The target is a Rap1a immunity protein domain-containing protein from Alphaproteobacteria, possibly just one domain of it.

Target sequence: MVLAVALALAAALPARAQGPGDPFQAETVAAMQALCTADQGTADGKYAVGFCYGWIEGLGQFYQELLTDKRFDFPRVICAGRELSREEVRSQFVDWARRHPADAGRPALAGIVDAMKEEYPCR

Starting nanobody binder, numbered sequentially along the chain: EVQLQASGGGFVQPGGSLRLSCAASGATSSVLLLGWFRQAPGKEREFVSAINANDPGTHYYADSVKGRFTISRDNSKNTVYLQMNSLRAEDTATYYCAWFVVDASRGFYRYWGQGTQVTVSS

Structure prediction before any mutation:
């Protein structure tokens, strides 16, 4: 147990990322694109799209908390000027991902930030 | 349980072509991505190409194969193909087909098929 805890602390060092272009990881642009486009006619597809919506809503809430709590002094980098529905964000992320297949292996979080900055630039 | 069977490997000269196929049996309604990886002796397995099962116009390629390899899917046969053109010695590897799947009870995971050998040599 103690040795396992020590190894876990050492594992907090950055792991070597798999090379660019491995989309078969759950955290990648391609994986989230596939989850967001899954066929909702099945239980598995409903789960996948539900995960996509939860991911989008969780990110949105986290970003708004960073903007609202002045202790963070977090800059606004996405400027929609209105509240966006999870469906709008889903479709805009999916459309962005289709236009950027070279980003398939990138972290999904990095991809959706780029998608939203492209769609809703600040000046 | 999904079982993946890759076939179509062989021996070709540089500049030649091969077409790999991957047939799936078992449960198939949960697939998100279908694609190909390869592993050369002494090297790590690397991504080659994939298609989004639910967005079939969306195809992905590793930089090393762009313009030479084409992935496609025959939905009626639940089969994925990799057309490999302008083959080079560095394309020599065991090619594995893979599925990325979702299961509401288990989450997300990857299936691997048996590999098929591609050898490009004079």
């Amino acid at each position: 147990m103690v040795l396992a805890v020590a190894l876990a602390l050492a594992a907090a060092l950055p792991a070597r990322a798999q090379g660019p272009g491995d989309p078969f990881q759950a955290e990648t642009v391609a994986a989230m694109q596939a989850l967001c486009t899954a066929d909702q006619g099945t239980a598995d597809g409903k789960y996948a799209v539900g995960f996509c919506y939860g991911w989008i809503e969780g990110l949105g809430q986290f970003y708004q908390e960073l903007l609202t709590d002045k202790r963070f002094d977090f800059p606004r980098v996405i400027c929609a000027g209105r509240e966006l529905s999870r469906e709008e964000v889903r479709s805009q992320f999916v459309d962005w991902a289709r236009r950027h297949p070279a980003d398939a292996g990138r972290p999904a979080l990095a991809g959706i930030v780029d998608a939203m900055k492209e769609e809703y630039p600040c000046r | 349980e999904v079982q993946l069977q890759a076939s179509g490997g062989g021996f070709v000269q540089p500049g030649g072509s091969l077409r790999l196929s991957c047939a799936a049996s078992g449960a198939t309604s949960s697939v998100l991505l279908l694609g190909w990886f390869r592993q050369a002796p002494g090297k790590e397995r690397e991504f080659v190409s994939a298609i989004n099962a639910n967005d079939p116009g969306t195809h992905y390629y590793a930089d090393s194969v762009k313009g030479r390899f084409t992935i496609s899917r025959d939905n009626s046969k639940n089969t994925v193909y990799l057309q490999m053109n302008s083959l080079r010695a560095e394309d020599t590897a065991t090619y594995y087909c893979a599925w990325f799947v979702v299961d509401a009870s288990r989450g997300f995971y990857r299936y691997w098929g048996q590999g098929t050998q591609v050898t490009v040599s004079s």

The structures here are computed, and so are the binding verdicts drawn from their interfaces; none of it is measured.

Start with Phe100Tyr + Asp103Ser in the binder's CDR3. Phe100 rests against target Phe24, Gln25, Ala26 and Ala31, while Asp103 sits near the like-charged target Asp44. The predicted binding call is a large gain, so this mutant becomes the working design. Tyr100 keeps the same neighbors and adds a hydrogen bond to the target's Ala26 backbone, and Ser103 only grazes target Asp44 and Tyr47. The added bond and the relief of charge repulsion could both help, but their shares can't be separated.

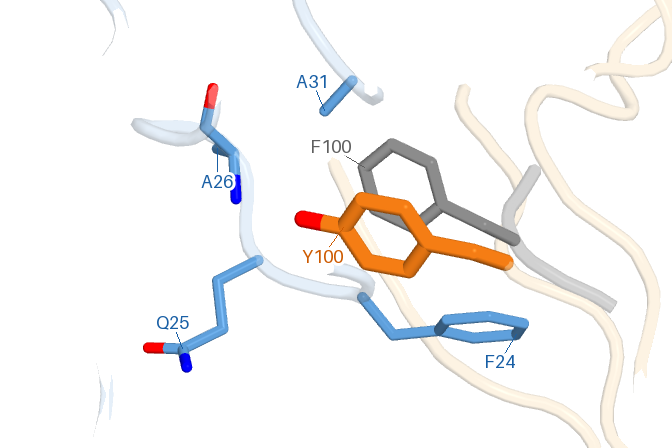
Phe100Tyr beside target Phe24, Gln25, Ala26 and Ala31, with the old side chain gray, the new one orange and target residues blue. Only one of the repeated predictions is pictured each time, with dashes for its possible hydrogen bonds; the text goes by what most predictions agree on, which may be fewer bonds.

Phe108Ile changes a CDR3 ring that touches target Ala26, Leu35 and Phe51. In this model, it appears to leave the binder worse at binding, so Phe108 stays. Isoleucine still meets target Leu35 and Phe51 but no longer Ala26, and binder Asn52 and Thr58 lose hydrogen bonds. A short, branched side chain may fit this hydrophobic patch less comfortably.

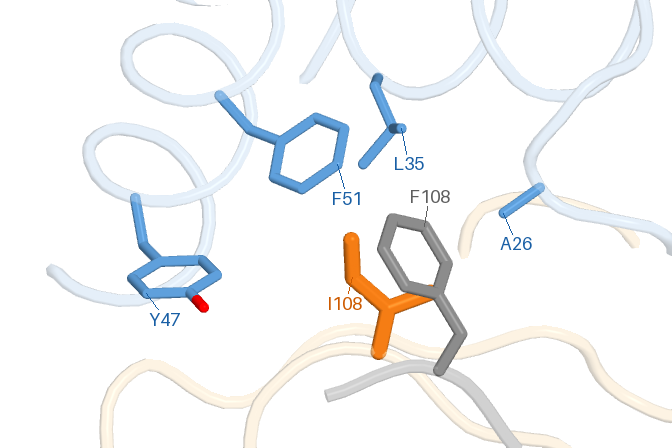
Phe108Ile with target Ala26, Leu35, Tyr47 and Phe51.

Ser29Leu + Ser30Arg is in CDR1, where Ser29 hydrogen-bonds to target Thr42 and Ser30 lies against target Asp44. Honestly, the prediction looks like a step backward, and both serines stay. Arg30 reaches target Tyr47 and forms a salt bridge and a backbone hydrogen bond with target Asp44. However, Leu29 finds no lasting partner, and binder Ala104 loses its backbone hydrogen bond to Asp44. Those losses may outweigh the new charge pair.

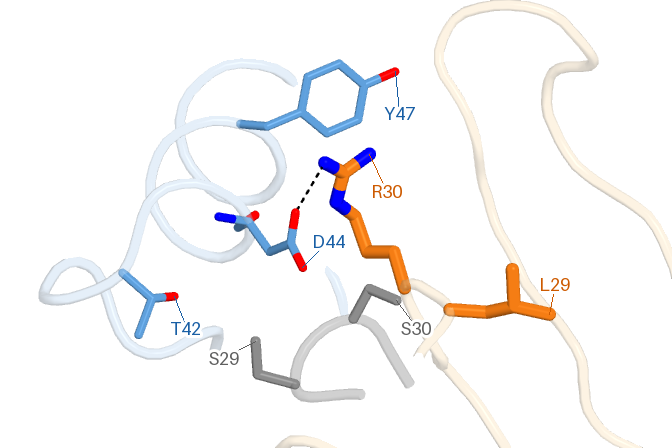
Ser29Leu + Ser30Arg with target Thr42, Asp44 and Tyr47.

Phe108Met returns to the binder ring that contacts target Ala26, Leu35 and Phe51. Versus the working design, it is predicted to bind about equally well, and it is not carried forward. Methionine holds on to target Leu35 and Phe51 and gives up Ala26, just as isoleucine does, so that contact can't explain their different outcomes. Perhaps the longer, flexible chain adapts better to the patch.

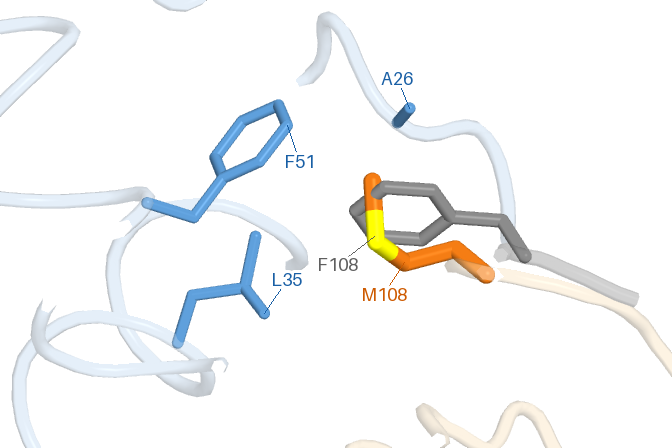
Phe108Met with target Ala26, Leu35 and Phe51.

Asn54Thr alters a CDR2 residue that touches target Ala34, Thr37 and Ala38 and hydrogen-bonds to the Ala34 backbone. With this mutation, predicted binding appears enhanced, and Thr54 joins the working design. Threonine retains all of that and adds a hydrogen bond to target Thr37, which binder Asp55 now touches too. A compact side chain with both a hydroxyl and a methyl seems well matched to this helix face of alanines and threonine.

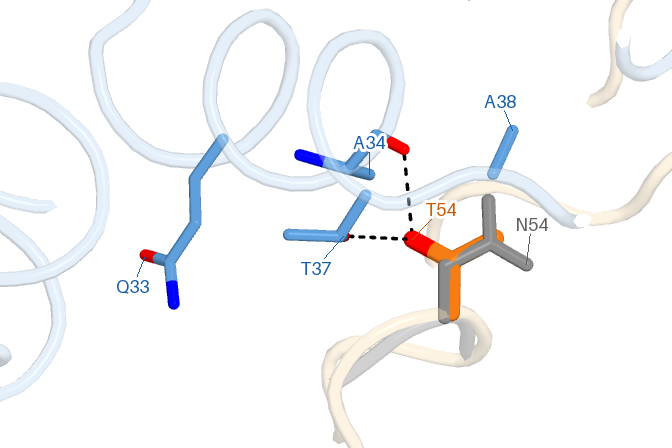
Asn54Thr with target Gln33, Ala34, Thr37 and Ala38.

Next is Thr54Ile + Asp55Gln. Binder Thr54 hydrogen-bonds to target Ala34 and Thr37, while binder Asp55 touches target Thr37, hydrogen-bonds to target Gln33 and forms a salt bridge with target Arg98. The computed call is a large loss, and the pair is dropped. Ile54 still touches Ala34 and Thr37 but bonds to neither, and Gln55 keeps only the bond to Gln33. Removing the hydroxyl, the charge or both probably undermines CDR2's polar attachment.

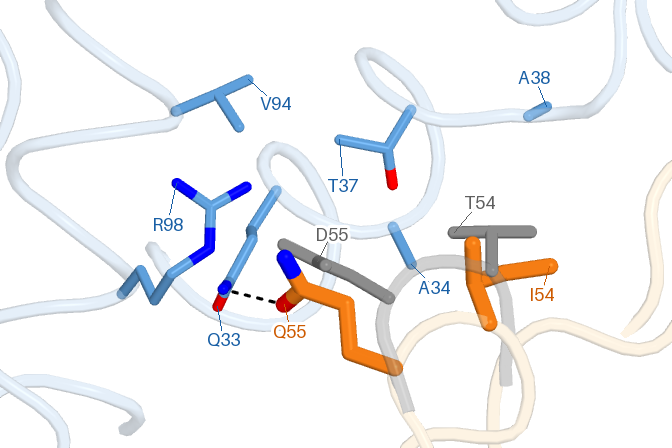
Thr54Ile + Asp55Gln with target Gln33, Ala34, Thr37, Ala38 and Arg98.

Asn52Met replaces a CDR2 amide that hydrogen-bonds to the target's Ala30 backbone and touches target Ala34. In this model, the binder appears far worse at binding, so Asn52 remains. Methionine lies along target Ala30, Gln33 and Ala34 without the hydrogen bond, and binder Leu33, Asp55 and Tyr100 each lose some contact. The likely trouble is a longer, nonpolar chain disturbing its neighbors where a small polar one fits.

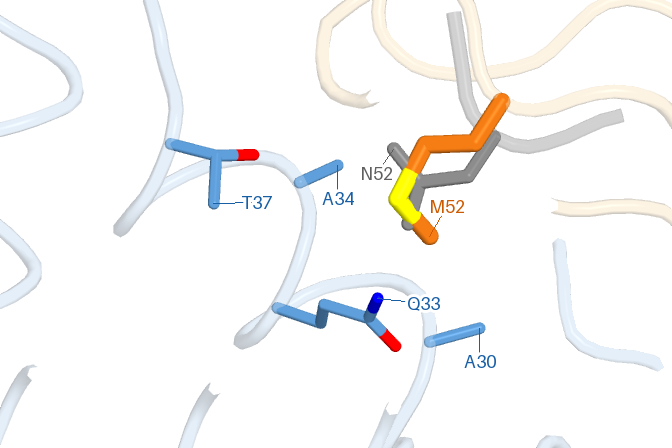
Asn52Met with target Ala30, Gln33, Ala34 and Thr37.

Asp55Leu + Tyr100Leu changes binder residues in separate loops. Asp55 engages target Gln33, Thr37 and Arg98, and Tyr100 covers target Phe24 through Ala26 plus Ala31. Honestly, this one is predicted to be a big step backward, and it is set aside. Leu55 merely touches target Gln33, while Leu100 reaches only target Phe24 and Ala31. The salt bridge and the hydrogen bonds at both positions are gone, so either mutation could be responsible.

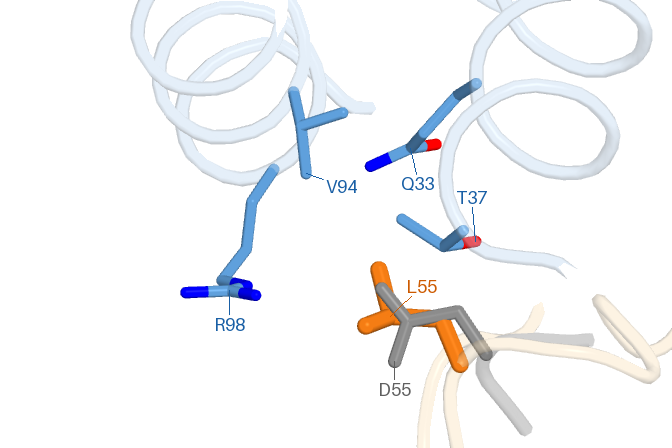
Asp55Leu with target Gln33, Thr37, Val94 and Arg98.

In Leu32Pro + Thr58Leu, the original CDR1 leucine rests on target Ala34 and Leu35, and the CDR2 threonine hydrogen-bonds to target Gln33. Versus the working design, the mutant is expected to bind far worse, so neither change is kept. Pro32 retains only target Ala34, Leu58 leans on target Arg98 instead of bonding to Gln33, and the binder shifts position. Proline may distort the loop, though the lost hydrogen bond could matter as well.

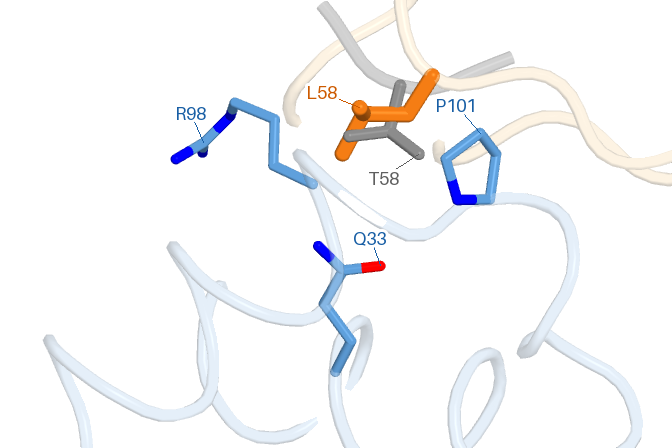
Thr58Leu with target Gln33, Arg98 and Pro101.

Tyr100His + Phe108Trp swaps CDR3 rings. Tyr100 spans target Phe24, Gln25, Ala26 and Ala31, bonding to the Ala26 backbone, and Phe108 meets target Ala26, Leu35 and Phe51. With these mutations, modelled binding appears greatly diminished, and the working design stands. His100 touches only target Phe24, now bonding to that backbone, and Trp108 loses target Phe51. Poorer surface coverage is a plausible cause, but this mutant can't tell us which ring matters more.

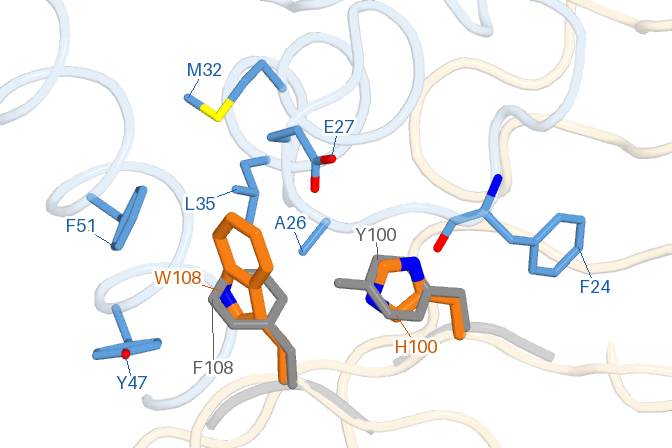
Tyr100His + Phe108Trp with target residues including Phe24, Ala26, Leu35 and Phe51.

Leu32Phe enlarges the binder side chain that sits on target Ala34 and Leu35. The predicted call is a loss, so Leu32 stays. The ring keeps both partners and adds target Ala38 and Ala48, while binder Asn52 loses its hydrogen bond to target Ala30. The contacts don't clearly explain this result, although extra bulk might unsettle the neighboring loop.

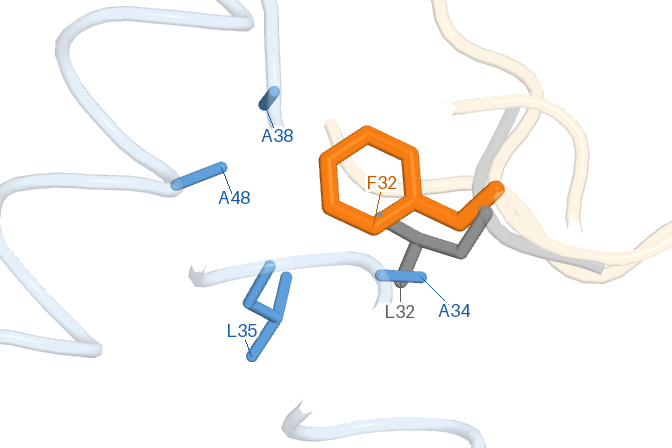
Leu32Phe with target Ala34, Leu35, Ala38 and Ala48.

Ser30Thr + Thr54Gly involves the binder serine beside target Asp44 and the binder threonine nestled against target Ala34, Thr37 and Ala38. In this model, the pair appears to weaken binding, and it is not adopted. Thr30 gains a hydrogen bond to the target's Gly45 backbone, but Gly54 offers only a backbone hydrogen bond to target Thr37. I suspect the missing side chain at 54, though neither change is tested alone.

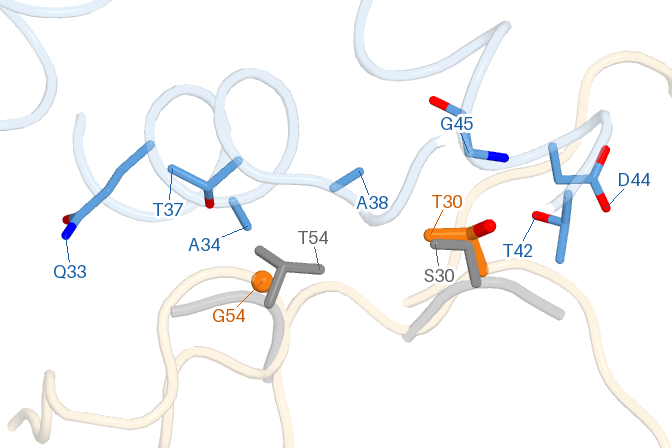
Ser30Thr + Thr54Gly with target residues including Ala34, Thr37, Ala38, Asp44 and Gly45.

Ser30Tyr puts a large ring where the binder's serine touches only target Asp44. Honestly, the prediction looks like a wash, and the working design keeps serine. Tyr30 adds contact with target Ala38 and Gly45 and a hydrogen bond to the target's Asp39 backbone, while binder Asn52 loses its bond to target Ala30. The changes may offset each other, or this spot may simply contribute little.

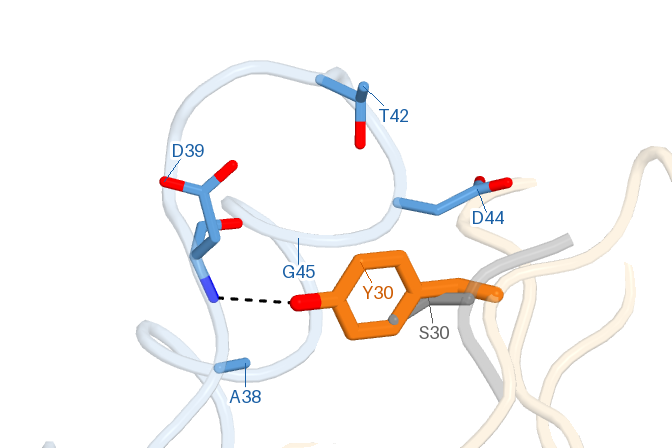
Ser30Tyr with target Ala38, Asp39, Thr42, Asp44 and Gly45.

Leu32Phe + Gly35Ala alters binder Leu32, on target Ala34 and Leu35, along with binder Gly35, which just brushes target Phe24. Versus the working design, predicted binding is far worse, so the pair is discarded. The binder moves, Phe32 now also meets target Phe24 and Ala31, and Ala35 makes no consistent contact. Binder Leu33 comes away from target Pro23 and Phe24, and binder Phe37 from target Asp22. Since Leu32Phe alone costs less, the added methyl probably contributes, perhaps by crowding the space around Phe24.

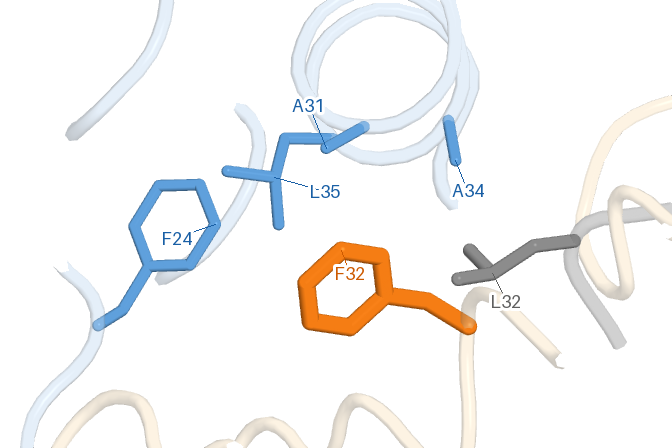
Leu32Phe with target Phe24, Ala31, Ala34 and Leu35.

Tyr100His + Phe108Met revisits binder Tyr100, over target Phe24 through Ala26 and Ala31, and binder Phe108, against target Ala26, Leu35 and Phe51. With this pair, computed binding appears sharply diminished, and it is not kept. Met108 preserves the phenylalanine's contacts, whereas His100 again reaches only target Phe24. Phe108Met alone is about neutral in the earlier working design, so the likely culprit is histidine, whose smaller ring covers less of the site.

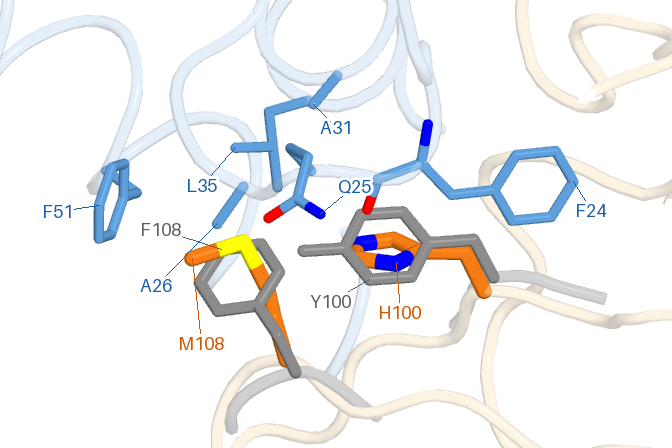
Tyr100His + Phe108Met with target Phe24, Gln25, Ala26, Ala31, Leu35 and Phe51.

The best design overall carries Asn54Thr + Phe100Tyr + Asp103Ser. It has a confidently modelled interface and is predicted to bind far better than the starting nanobody.

Final sequence: EVQLQASGGGFVQPGGSLRLSCAASGATSSVLLLGWFRQAPGKEREFVSAINATDPGTHYYADSVKGRFTISRDNSKNTVYLQMNSLRAEDTATYYCAWYVVSASRGFYRYWGQGTQVTVSS

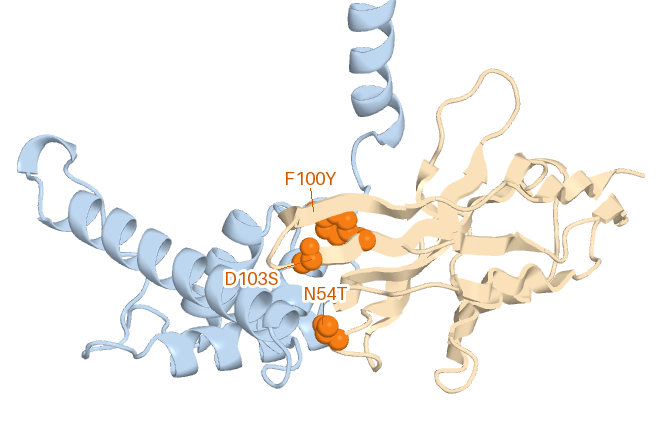
The final complex, with the target pale blue, the binder pale orange and side chains that differ from the start as orange spheres.

So what does this target want? The predictions favor a close hydrophobic fit around its Phe24, supplied by binder Leu33, Phe37, Ala50, Ala98 and Tyr100, with Arg110 bonding to the Phe24 backbone and pairing with target Asp22. Of these, only position 100 is varied, and tyrosine fares best, reaching the target's Ala26 backbone. Around target Leu35, the models prefer leucine at binder 32 and phenylalanine or methionine at 108.

Along the target helix from Ala30 to Ala38, they favor compact polar side chains on the binder: asparagine at 52, threonine at 54 and 58, and aspartate at 55 facing target Arg98. The evidence for 55 and 58 comes only from paired mutations. Near target Asp44, the best design has a neutral serine at binder 103, and position 30 tolerates tyrosine without benefit.

The predictions argue against replacing those CDR2 polar groups with hydrophobic ones, using histidine at 100 or isoleucine at 108, and adding bulk at 32 or, probably, 35. Extra contacts alone are a poor guide, since Phe32 and Tyr30 both touch more of the target and neither improves predicted binding.